The target is a metal-sensing transcriptional repressor from Actinomycetota, possibly just one domain of it.

Target sequence: METVEGNERGIETAGAPHGYIKEGDKEKLRNRLRRIEGQVRGLQRLVEEEAYCVDVLTQVASVVSALEKVGTIILRDHVEHCVRESIESGDRQKADEKVEELTAAVERFLRV

Starting binder: MSKSKNGKEFEEEFKKLLKELKNASKSDKEKKAEDILEFIIDMIIDAFENKDKEEFKLAIKFLKEFIKAVNELIKEEEKEEEQ

Modelled complex:
């Protein structure tokens, strides 16, 4: 089994250094994505039923809007995490690197 | 909340908030820092929602300046604790 289990807190395997600060945020994103999955299934039915194109486009816009809200949750959490890590580390150069990584990722997303 | 602020208005507000942080009492500094972070986050989210690349770049500039200011405040606090 886990032979290193007896050496401290037993939570070492949950110690991924980044996105597990709270399960609540992961749960929110998962629930939103599951709802979006249902919306996409509804969109598939509209296409199958040869629904009027305006109705299809309206649903597409709704799905896009829902995905953007997922994006804002992720973005807000990452900025807060970036700042917290920068402050806790005290390493200004590492903080600048984290900010540049965030910048590049978001700029790629904003290309639309 | 301003959806149509231009870059000058964002710069003016950020500078005002940063000045308030630097002048704040020790007991108020944490609250003031939180206000600045919220302003920057709101700006990033607004840029994301509006696909506004220039607003995003400005918000990142502010974020870098904010991190620098906070680190300077932490260094001041560490000096006080040393003696």
């Amino acid at each position: 089994m886990e032979t290193v289990e007896g050496n401290e807190r037993g939570i070492e395997t949950a110690g991924a250094p980044h996105g597990y600060i709270k399960e609540g945020d992961k749960e929110k994103l998962r629930n939103r994505l599951r709802r979006i999955e249902g919306q996409v299934r509804g969109l598939q039915r509209l296409v199958e039923e040869e629904a009027y194109c305006v109705d299809v486009l309206t649903q597409v816009a709704s799905v896009v809007s829902a995905l953007e809200k997922v994006g804002t949750i992720i973005l807000r959490d990452h900025v807060e995490h970036c700042v917290r890590e920068s402050i806790e580390s005290g390493d200004r150069q590492k903080a600048d690197e984290k900010v540049e990584e965030l910048t590049a990722a978001v700029e790629r997303f904003l290309r639309v | 909340m301003s959806k149509s602020k231009n870059g000058k208005e964002f710069e003016e507000e950020f500078k005002k908030l940063l000045k308030e942080l630097k002048n704040a009492s020790k007991s108020d500094k944490e609250k003031k820092a939180e206000d600045i972070l919220e302003f920057i986050i709101d700006m990033i989210i607004d840029a994301f929602e509006n696909k506004d690349k220039e607003e995003f770049k400005l918000a990142i500039k502010f974020l870098k300046e904010f991190i620098k200011a906070v680190n300077e405040l932490i260094k001041e606090e560490e000096k006080e604790e040393e003696q």

All the structures here are computer models, and every binding outcome is a prediction drawn from them rather than a measurement.

If the binder takes Glu38 to Arg, Ile44 to Thr and Lys68 to Glu, predicted binding goes down. In the starting design, which is the baseline, Glu38 forms a salt bridge with the target's Arg76, Ile44 rests on its Leu75 and Val79, and Lys68 lies against its Arg92. The mutant cannot be placed reliably, so there are no new contacts to read. Putting arginine opposite arginine could hurt, as could a small polar residue on a greasy patch, but neither is tested alone.

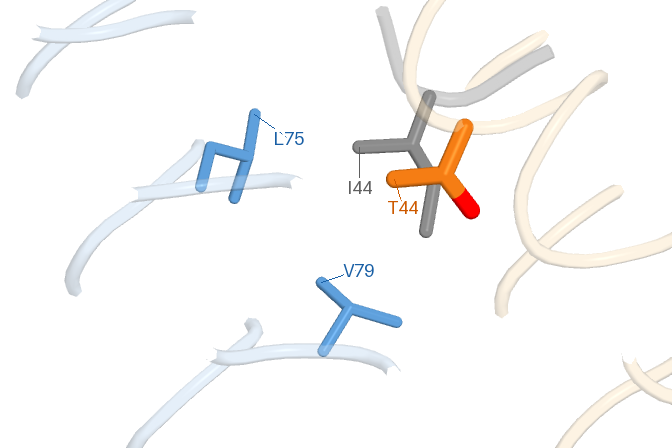
Ile44 to Thr beside the target's Leu75 and Val79, with the old side chain gray, the new one orange and target residues blue. Only one of the repeated predictions is pictured each time, with dashes for its possible hydrogen bonds; the text counts only contacts that most of the models share.

With Ile44 to Leu, Leu63 to Ala and Lys68 to Leu in place, the binder is predicted to underperform the baseline. Again the model settles on no dependable arrangement. Alanine probably cannot cover the target's Val99 as Leu63 does, and leucine, though as hydrophobic as Ile44, branches differently and may fit Leu75 and Val79 less well.

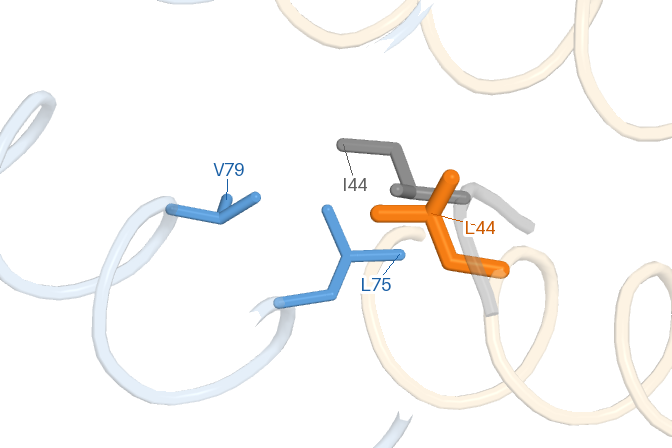
Ile44 to Leu, shown with the target's Leu75 and Val79.

Lys68 to Gln seems not to matter for predicted binding. The lysine, on the binder's third helix, leans on the target's Arg92, whereas glutamine only grazes it. That contact apparently contributes little, or its loss is offset by removing a positive charge next to an arginine. The baseline keeps its lysine.

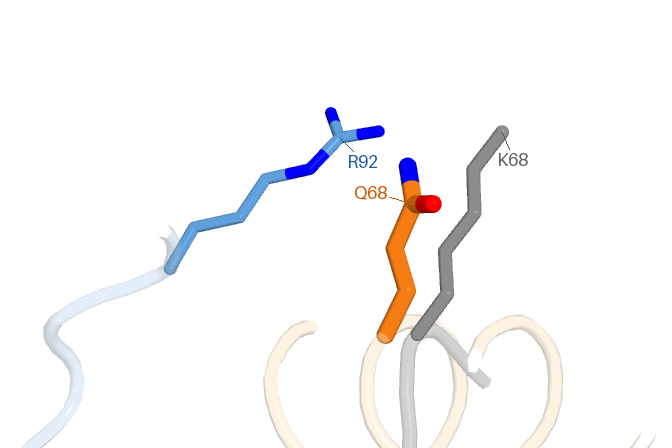
Lys68 to Gln next to the target's Arg92.

Looking at Ile45 to Lys, the predicted verdict is strongly unfavorable. Ile45 sits on the binder's second helix and nestles against the target's Thr72, Leu75 and Arg76. With lysine there, no trustworthy complex emerges. The likely cause is that a charge is being pushed into a nonpolar contact, right beside the like charge of Arg76.

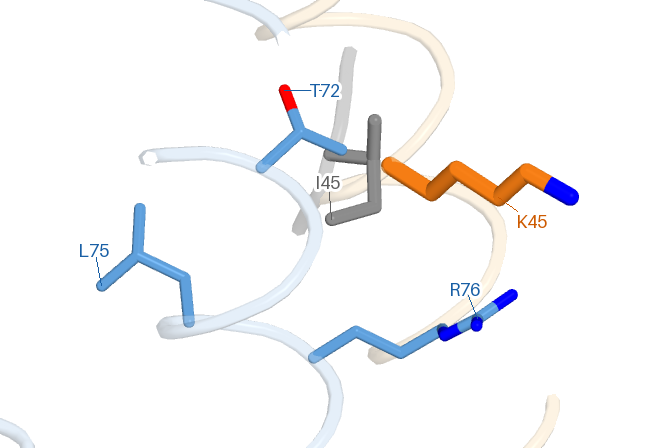
Ile45 to Lys among the target's Thr72, Leu75 and Arg76.

For Asp42 to Arg, Glu49 to Ser and Lys53 to Tyr, the model expects binding to hold. Position 42 gives up its salt bridge to the target's Arg76, Ser49 hardly reaches the Thr72 that Glu49 lay against, and the binder's Ile45 slips off Leu75. Meanwhile Tyr53 packs against and hydrogen bonds to the target's Glu107, where lysine only skimmed Leu110. Gains and losses may cancel, or all may be minor. None of these replacements is kept.

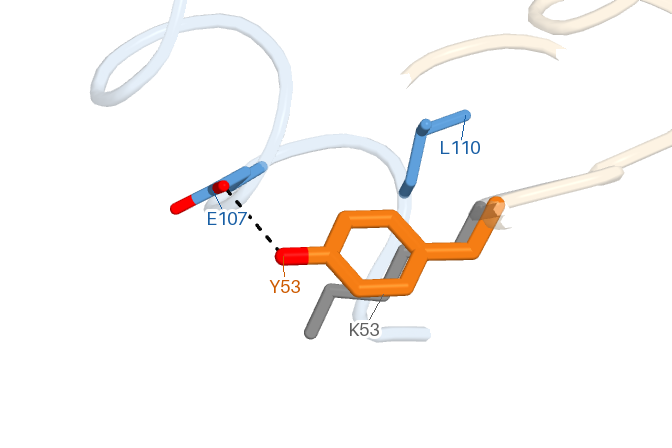
Lys53 to Tyr near the target's Glu107 and Leu110.

If Asn71 to Ile is applied to the binder, predicted binding goes up. The asparagine, well along the third helix, only brushes the target's Ser86 and Ile87. Isoleucine settles against Gly90, in a target loop, and Arg92. The binder's Glu72 also picks up a salt bridge to Arg92, although Lys68 now sits close to that like charge and Glu38 loses its bridge to Arg76. A compact hydrophobic side chain plausibly suits the backbone that glycine leaves exposed. This mutant becomes the baseline.

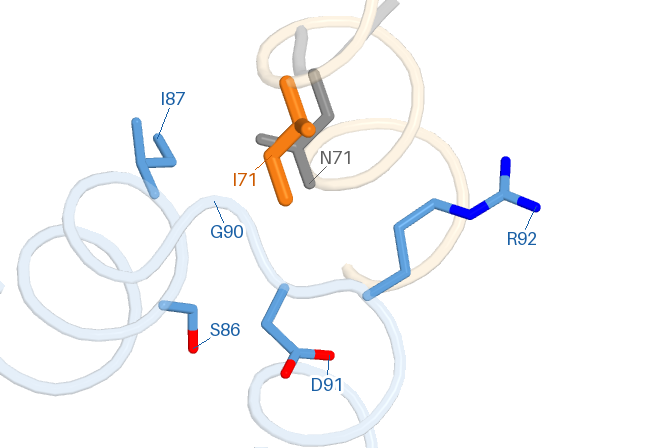
Asn71 to Ile with the target's Ser86, Ile87, Gly90, Asp91 and Arg92.

With Ile45 to Met in place, the binder falls short of the baseline in the prediction. Methionine still meets the target's Leu75 and Arg76 but misses Thr72. Elsewhere, the binder's Asp42 loses its salt bridge to Arg76, and its Lys53 comes near the target's positively charged Arg111. Taken with the lysine result, this suggests that the site wants the short, branched shape of isoleucine as well as its hydrophobicity.

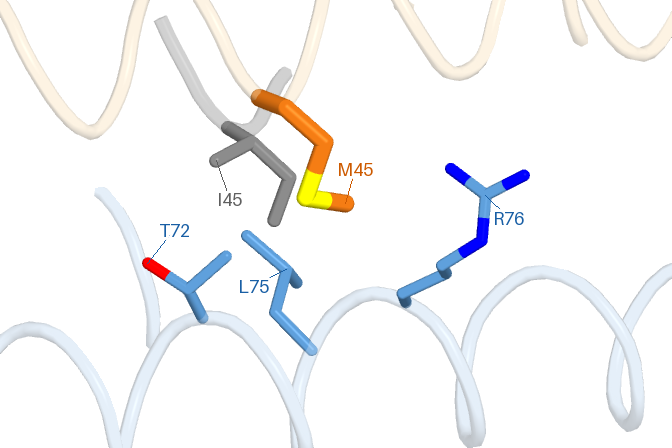
Ile45 to Met against the target's Thr72, Leu75 and Arg76.

Leu17 to Met, Phe48 to Val and Glu78 to Lys together seem to make no difference to modelled binding. Binder positions 17 and 78 have no lasting hold on the target before or after. Phe48 spans the target's Thr72, Leu75 and Phe109, while the smaller valine touches Phe109 and Leu110, and the neighboring Glu49 lets go of Thr72. An aromatic ring appears optional here, perhaps because another nonpolar contact is within reach. The baseline is unchanged.

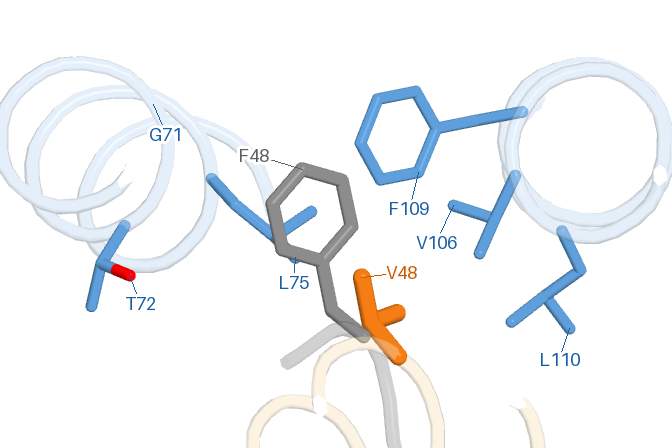
Phe48 to Val, with the target's Thr72, Leu75, Phe109 and Leu110 among the residues drawn.

Looking at Leu37 to Lys, Glu49 to Asn and Leu63 to Phe, the computed verdict is very unfavorable. Leu37 covers the target's Val83, but lysine leaves it and just skims Glu80, and Asn49 scarcely reaches Thr72. Phe63 extends from Val99 onto Cys82, Val83 and Leu102. Although the binder's Glu38 regains its bridge to Arg76, its Ile44 comes off Leu75 and its Phe48 off Thr72. The bulky ring may be prying the helices apart, or losing Leu37 may be the main cost.

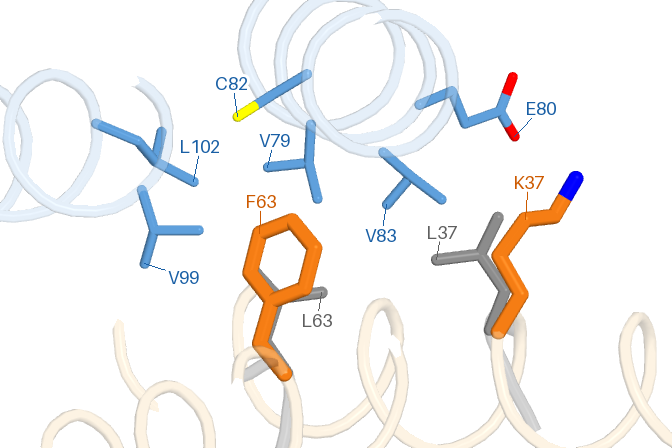
Leu63 to Phe and Leu37 to Lys around the target's Glu80, Cys82, Val83, Val99 and Leu102.

For Lys68 to Tyr, the model expects binding to rise. Lysine holds a positive charge close to the target's Arg92. Tyrosine keeps the packing there without the repulsion, and it also lies against Asp96 and hydrogen bonds to it. Since glutamine removed the charge earlier to no effect, the gain probably comes from the ring's broad surface and the reach of its hydroxyl. Tyr68 joins Ile71 in the baseline.

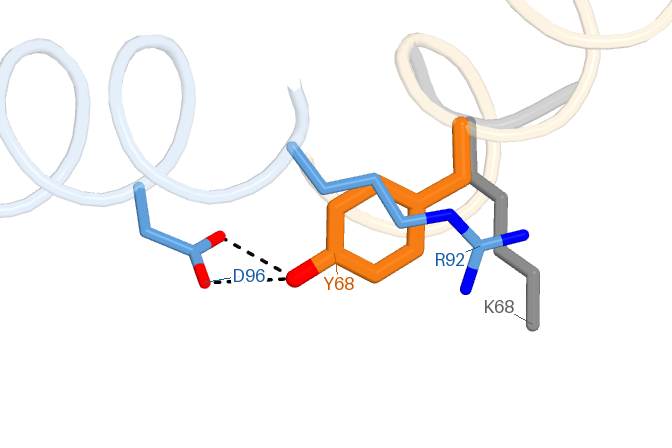
Lys68 to Tyr beside the target's Arg92 and Asp96.

If Phe48 to Tyr is applied, predicted binding stays flat. The ring rests on the target's Thr72, Leu75 and Phe109 just as before, and the added hydroxyl finds no hydrogen-bond partner on the target. It seems to be tolerated without adding anything, so Phe48 stays.

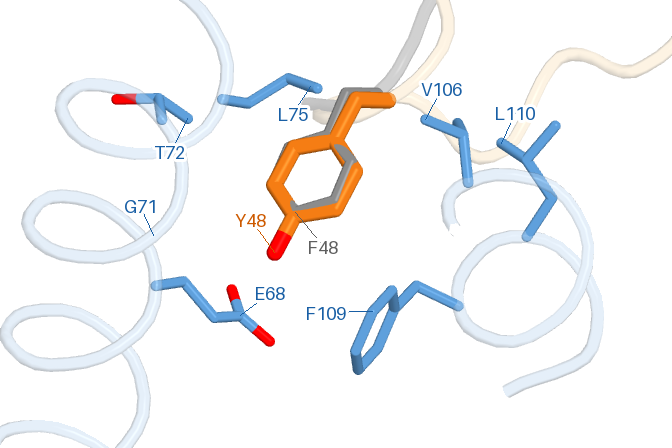
Phe48 to Tyr with the target's Thr72, Leu75, Phe109 and nearby residues.

With Ile44 to Phe, Lys64 to Pro and Glu72 to Lys in place, the binder is predicted to trail the baseline badly. Phe44 retains the target's Leu75 and Val79, but Pro64 nearly loses Val99, and Lys72 forfeits the salt bridge to Arg92. The binder's Ile45 also leaves Arg76, and fresh packing elsewhere does not compensate. Proline inside the third helix is an obvious suspect, since it breaks backbone hydrogen bonding, though the other replacements may share the blame.

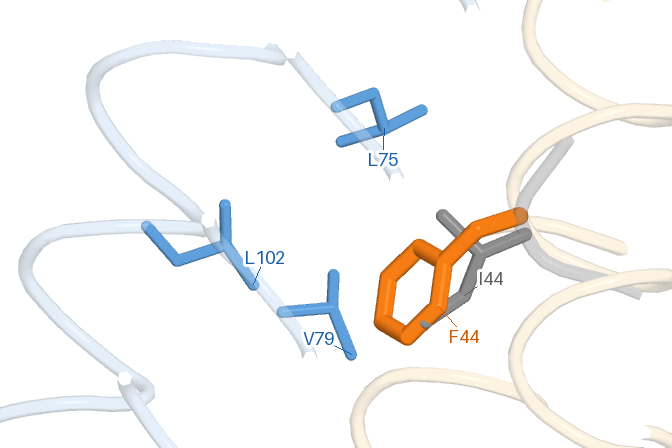
Ile44 to Phe by the target's Leu75, Val79 and Leu102.

Ile44 to Arg, Glu49 to Gln and Lys75 to Leu seem to hurt predicted binding severely. The model finds no convincing way to seat this mutant. The binder's Glu49 lies on the target's Thr72 and its Lys75 only glances off Gly90, so those look like modest changes. Forcing a charged arginine onto the target's Leu75 and Val79 is the likelier problem.

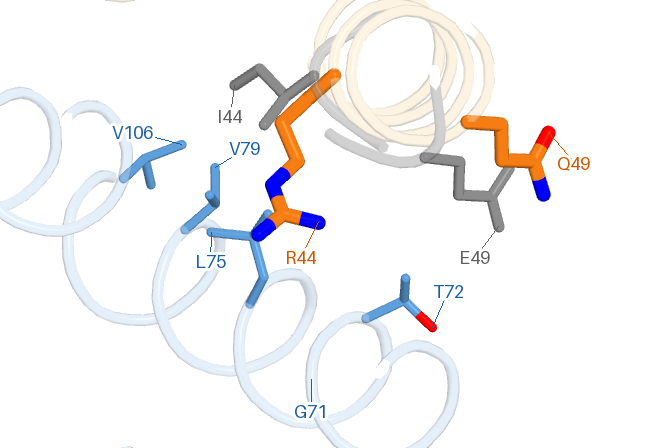
Ile44 to Arg and Glu49 to Gln, laid onto the earlier design's pose near the target's Thr72, Leu75 and Val79.

Looking at Ile71 to Tyr, the predicted verdict is unfavorable. Isoleucine sits on the target's Gly90, while tyrosine spreads across Ser86, Ile87, Gly90, Asp91 and Arg92 and hydrogen bonds to the Ser86 backbone. The only visible cost is that the binder's Tyr68 stops packing against Asp96. The large ring may crowd the loop and disturb its neighbor, but the contacts do not fully explain the drop. Touching more of the target is no guarantee of a better fit.

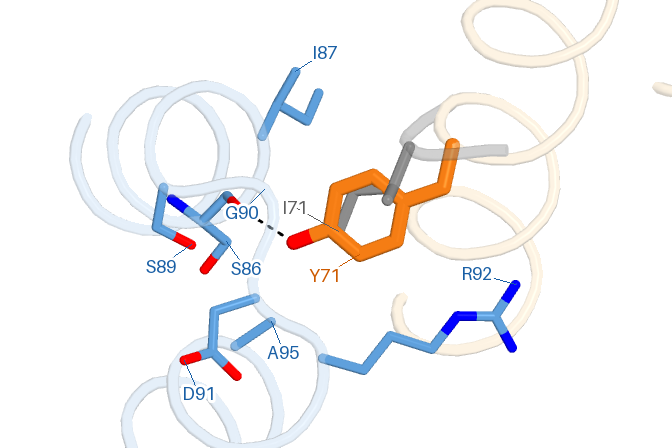
Ile71 to Tyr along the target's Ser86, Ile87, Gly90, Asp91 and Arg92.

For Ile41 to Arg, Lys51 to Phe and Phe56 to Tyr, the model expects binding to fall sharply. Ile41 lies across the target's Arg76, Val79 and Glu80, and arginine retains only Val79. Phe51 trades a salt bridge with the target's Glu68 for packing on Leu110 and Val112, while Tyr56 keeps the old ring's contacts and adds a hydrogen bond to the Thr103 backbone. The binder's Asp42, Glu49 and Leu63 lose Arg76, Thr72 and Val83, respectively. A charge at the central position 41 is the most plausible culprit, though it is not isolated.

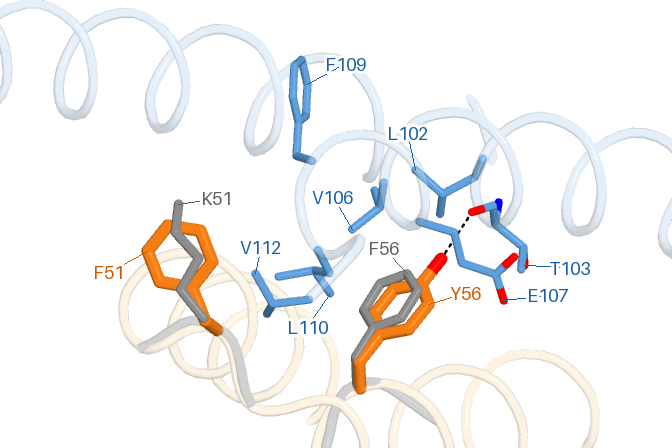
Phe56 to Tyr and Lys51 to Phe near the target's Thr103, Val106, Glu107, Leu110 and Val112.

If the binder takes Phe48 to Trp, Ile60 to Val and Lys75 to Tyr, predicted binding goes down. Tryptophan keeps the target's Thr72, Leu75 and Phe109 and extends to its Glu68 and Gly71. Val60, like the isoleucine, is only in faint contact, and Tyr75 loses the lysine's slight touch on Gly90. The contacts offer no clear explanation. Tryptophan may be too large for a site that accepts valine and tyrosine, or Val60 may loosen the binder's own core.

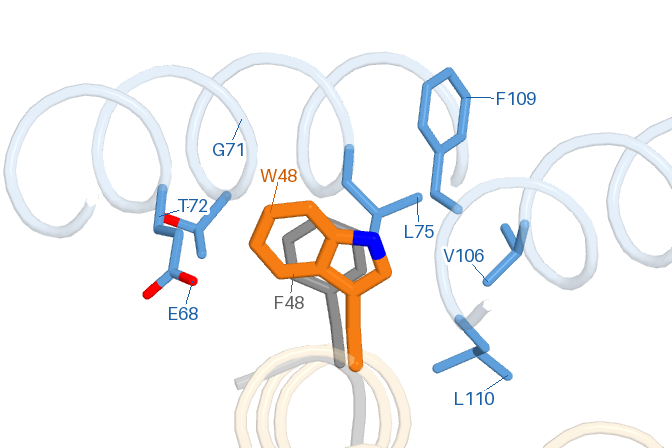
Phe48 to Trp with the target's Glu68, Gly71, Thr72, Leu75 and Phe109.

With Asp42 to Asn, Asp52 to Thr and Leu63 to Phe in place, the binder's predicted binding is far below the baseline's. Asn42 loses the salt bridge to the target's Arg76, loop position 52 stays clear of the target, and Phe63 adds Val79 to leucine's Val83 and Val99. That bridge went missing earlier without a net penalty, whereas both mutants carrying Phe63 fare very poorly. This points toward crowding at 63, although Thr52 could also upset the binder's loop.

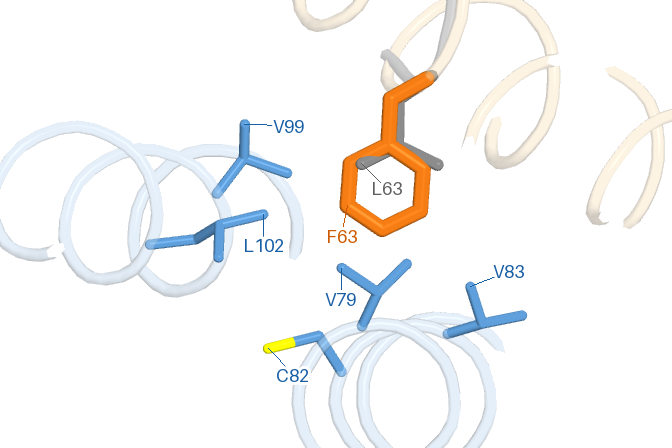
Leu63 to Phe among the target's Val79, Cys82, Val83, Val99 and Leu102.

Asp42 to Ser, Lys51 to Arg and Lys57 to Tyr seem to help predicted binding. Ser42 abandons the salt bridge to the target's Arg76. In the binder's loop, Arg51 exchanges lysine's bridge to the target's Glu68 for a hydrogen bond to the Phe109 backbone. Position 57, previously out of contact, now packs against and hydrogen bonds to Glu107, which the binder's Phe56 releases, and Ile71 gains Ile87. These new contacts may be worth more than the exposed salt bridges, but no single replacement can be credited. All three are kept.

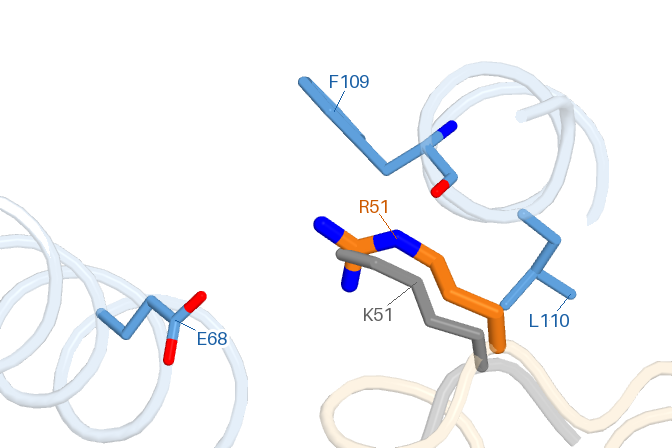
Lys51 to Arg with the target's Glu68, Phe109 and Leu110.

That makes this mutant the best design overall. It carries Ser42, Arg51, Tyr57, Tyr68 and Ile71, has a confidently modelled interface, and is predicted to bind far better than the starting binder.

Final binder: MSKSKNGKEFEEEFKKLLKELKNASKSDKEKKAEDILEFIISMIIDAFENRDKEEFYLAIKFLKEFIYAVIELIKEEEKEEEQ

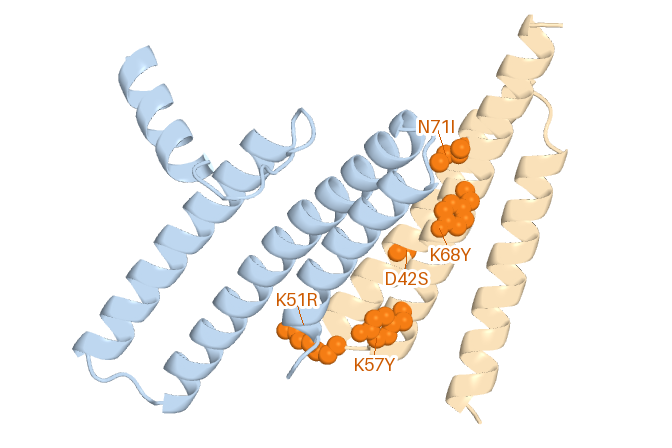
The whole final complex, with the target pale blue, the binder pale orange and side chains that differ from the start as orange spheres.

For this target, the predictions favor a center of medium-sized aliphatic side chains. The binder's Leu37, Ile41, Ile44, Ile45 and Leu63 cover the target's Thr72, Leu75, Val79, Val83 and Val99, with Ile67 and Val70 continuing toward Ser86 and Ile87. Phe48 and Phe56 cover the patch around the target's Val106, Phe109 and Leu110. The evidence is firmest for isoleucine at 45, since the other central positions change only in combinations or not at all. Position 48 is more forgiving.

At the rim, the predictions favor a compact hydrophobe at binder position 71 against the target's Gly90, and tyrosine at 68 to meet both Arg92 and Asp96. Arg51 at the Phe109 backbone and Tyr57 at Glu107 are supported as a package with Ser42, and the salt bridge from 42 to Arg76 appears dispensable. The things to avoid are positive charges at binder positions 37, 41, 44 and 45, proline within the third helix, and large rings at 63 or 71, even when they appear to touch more of the target.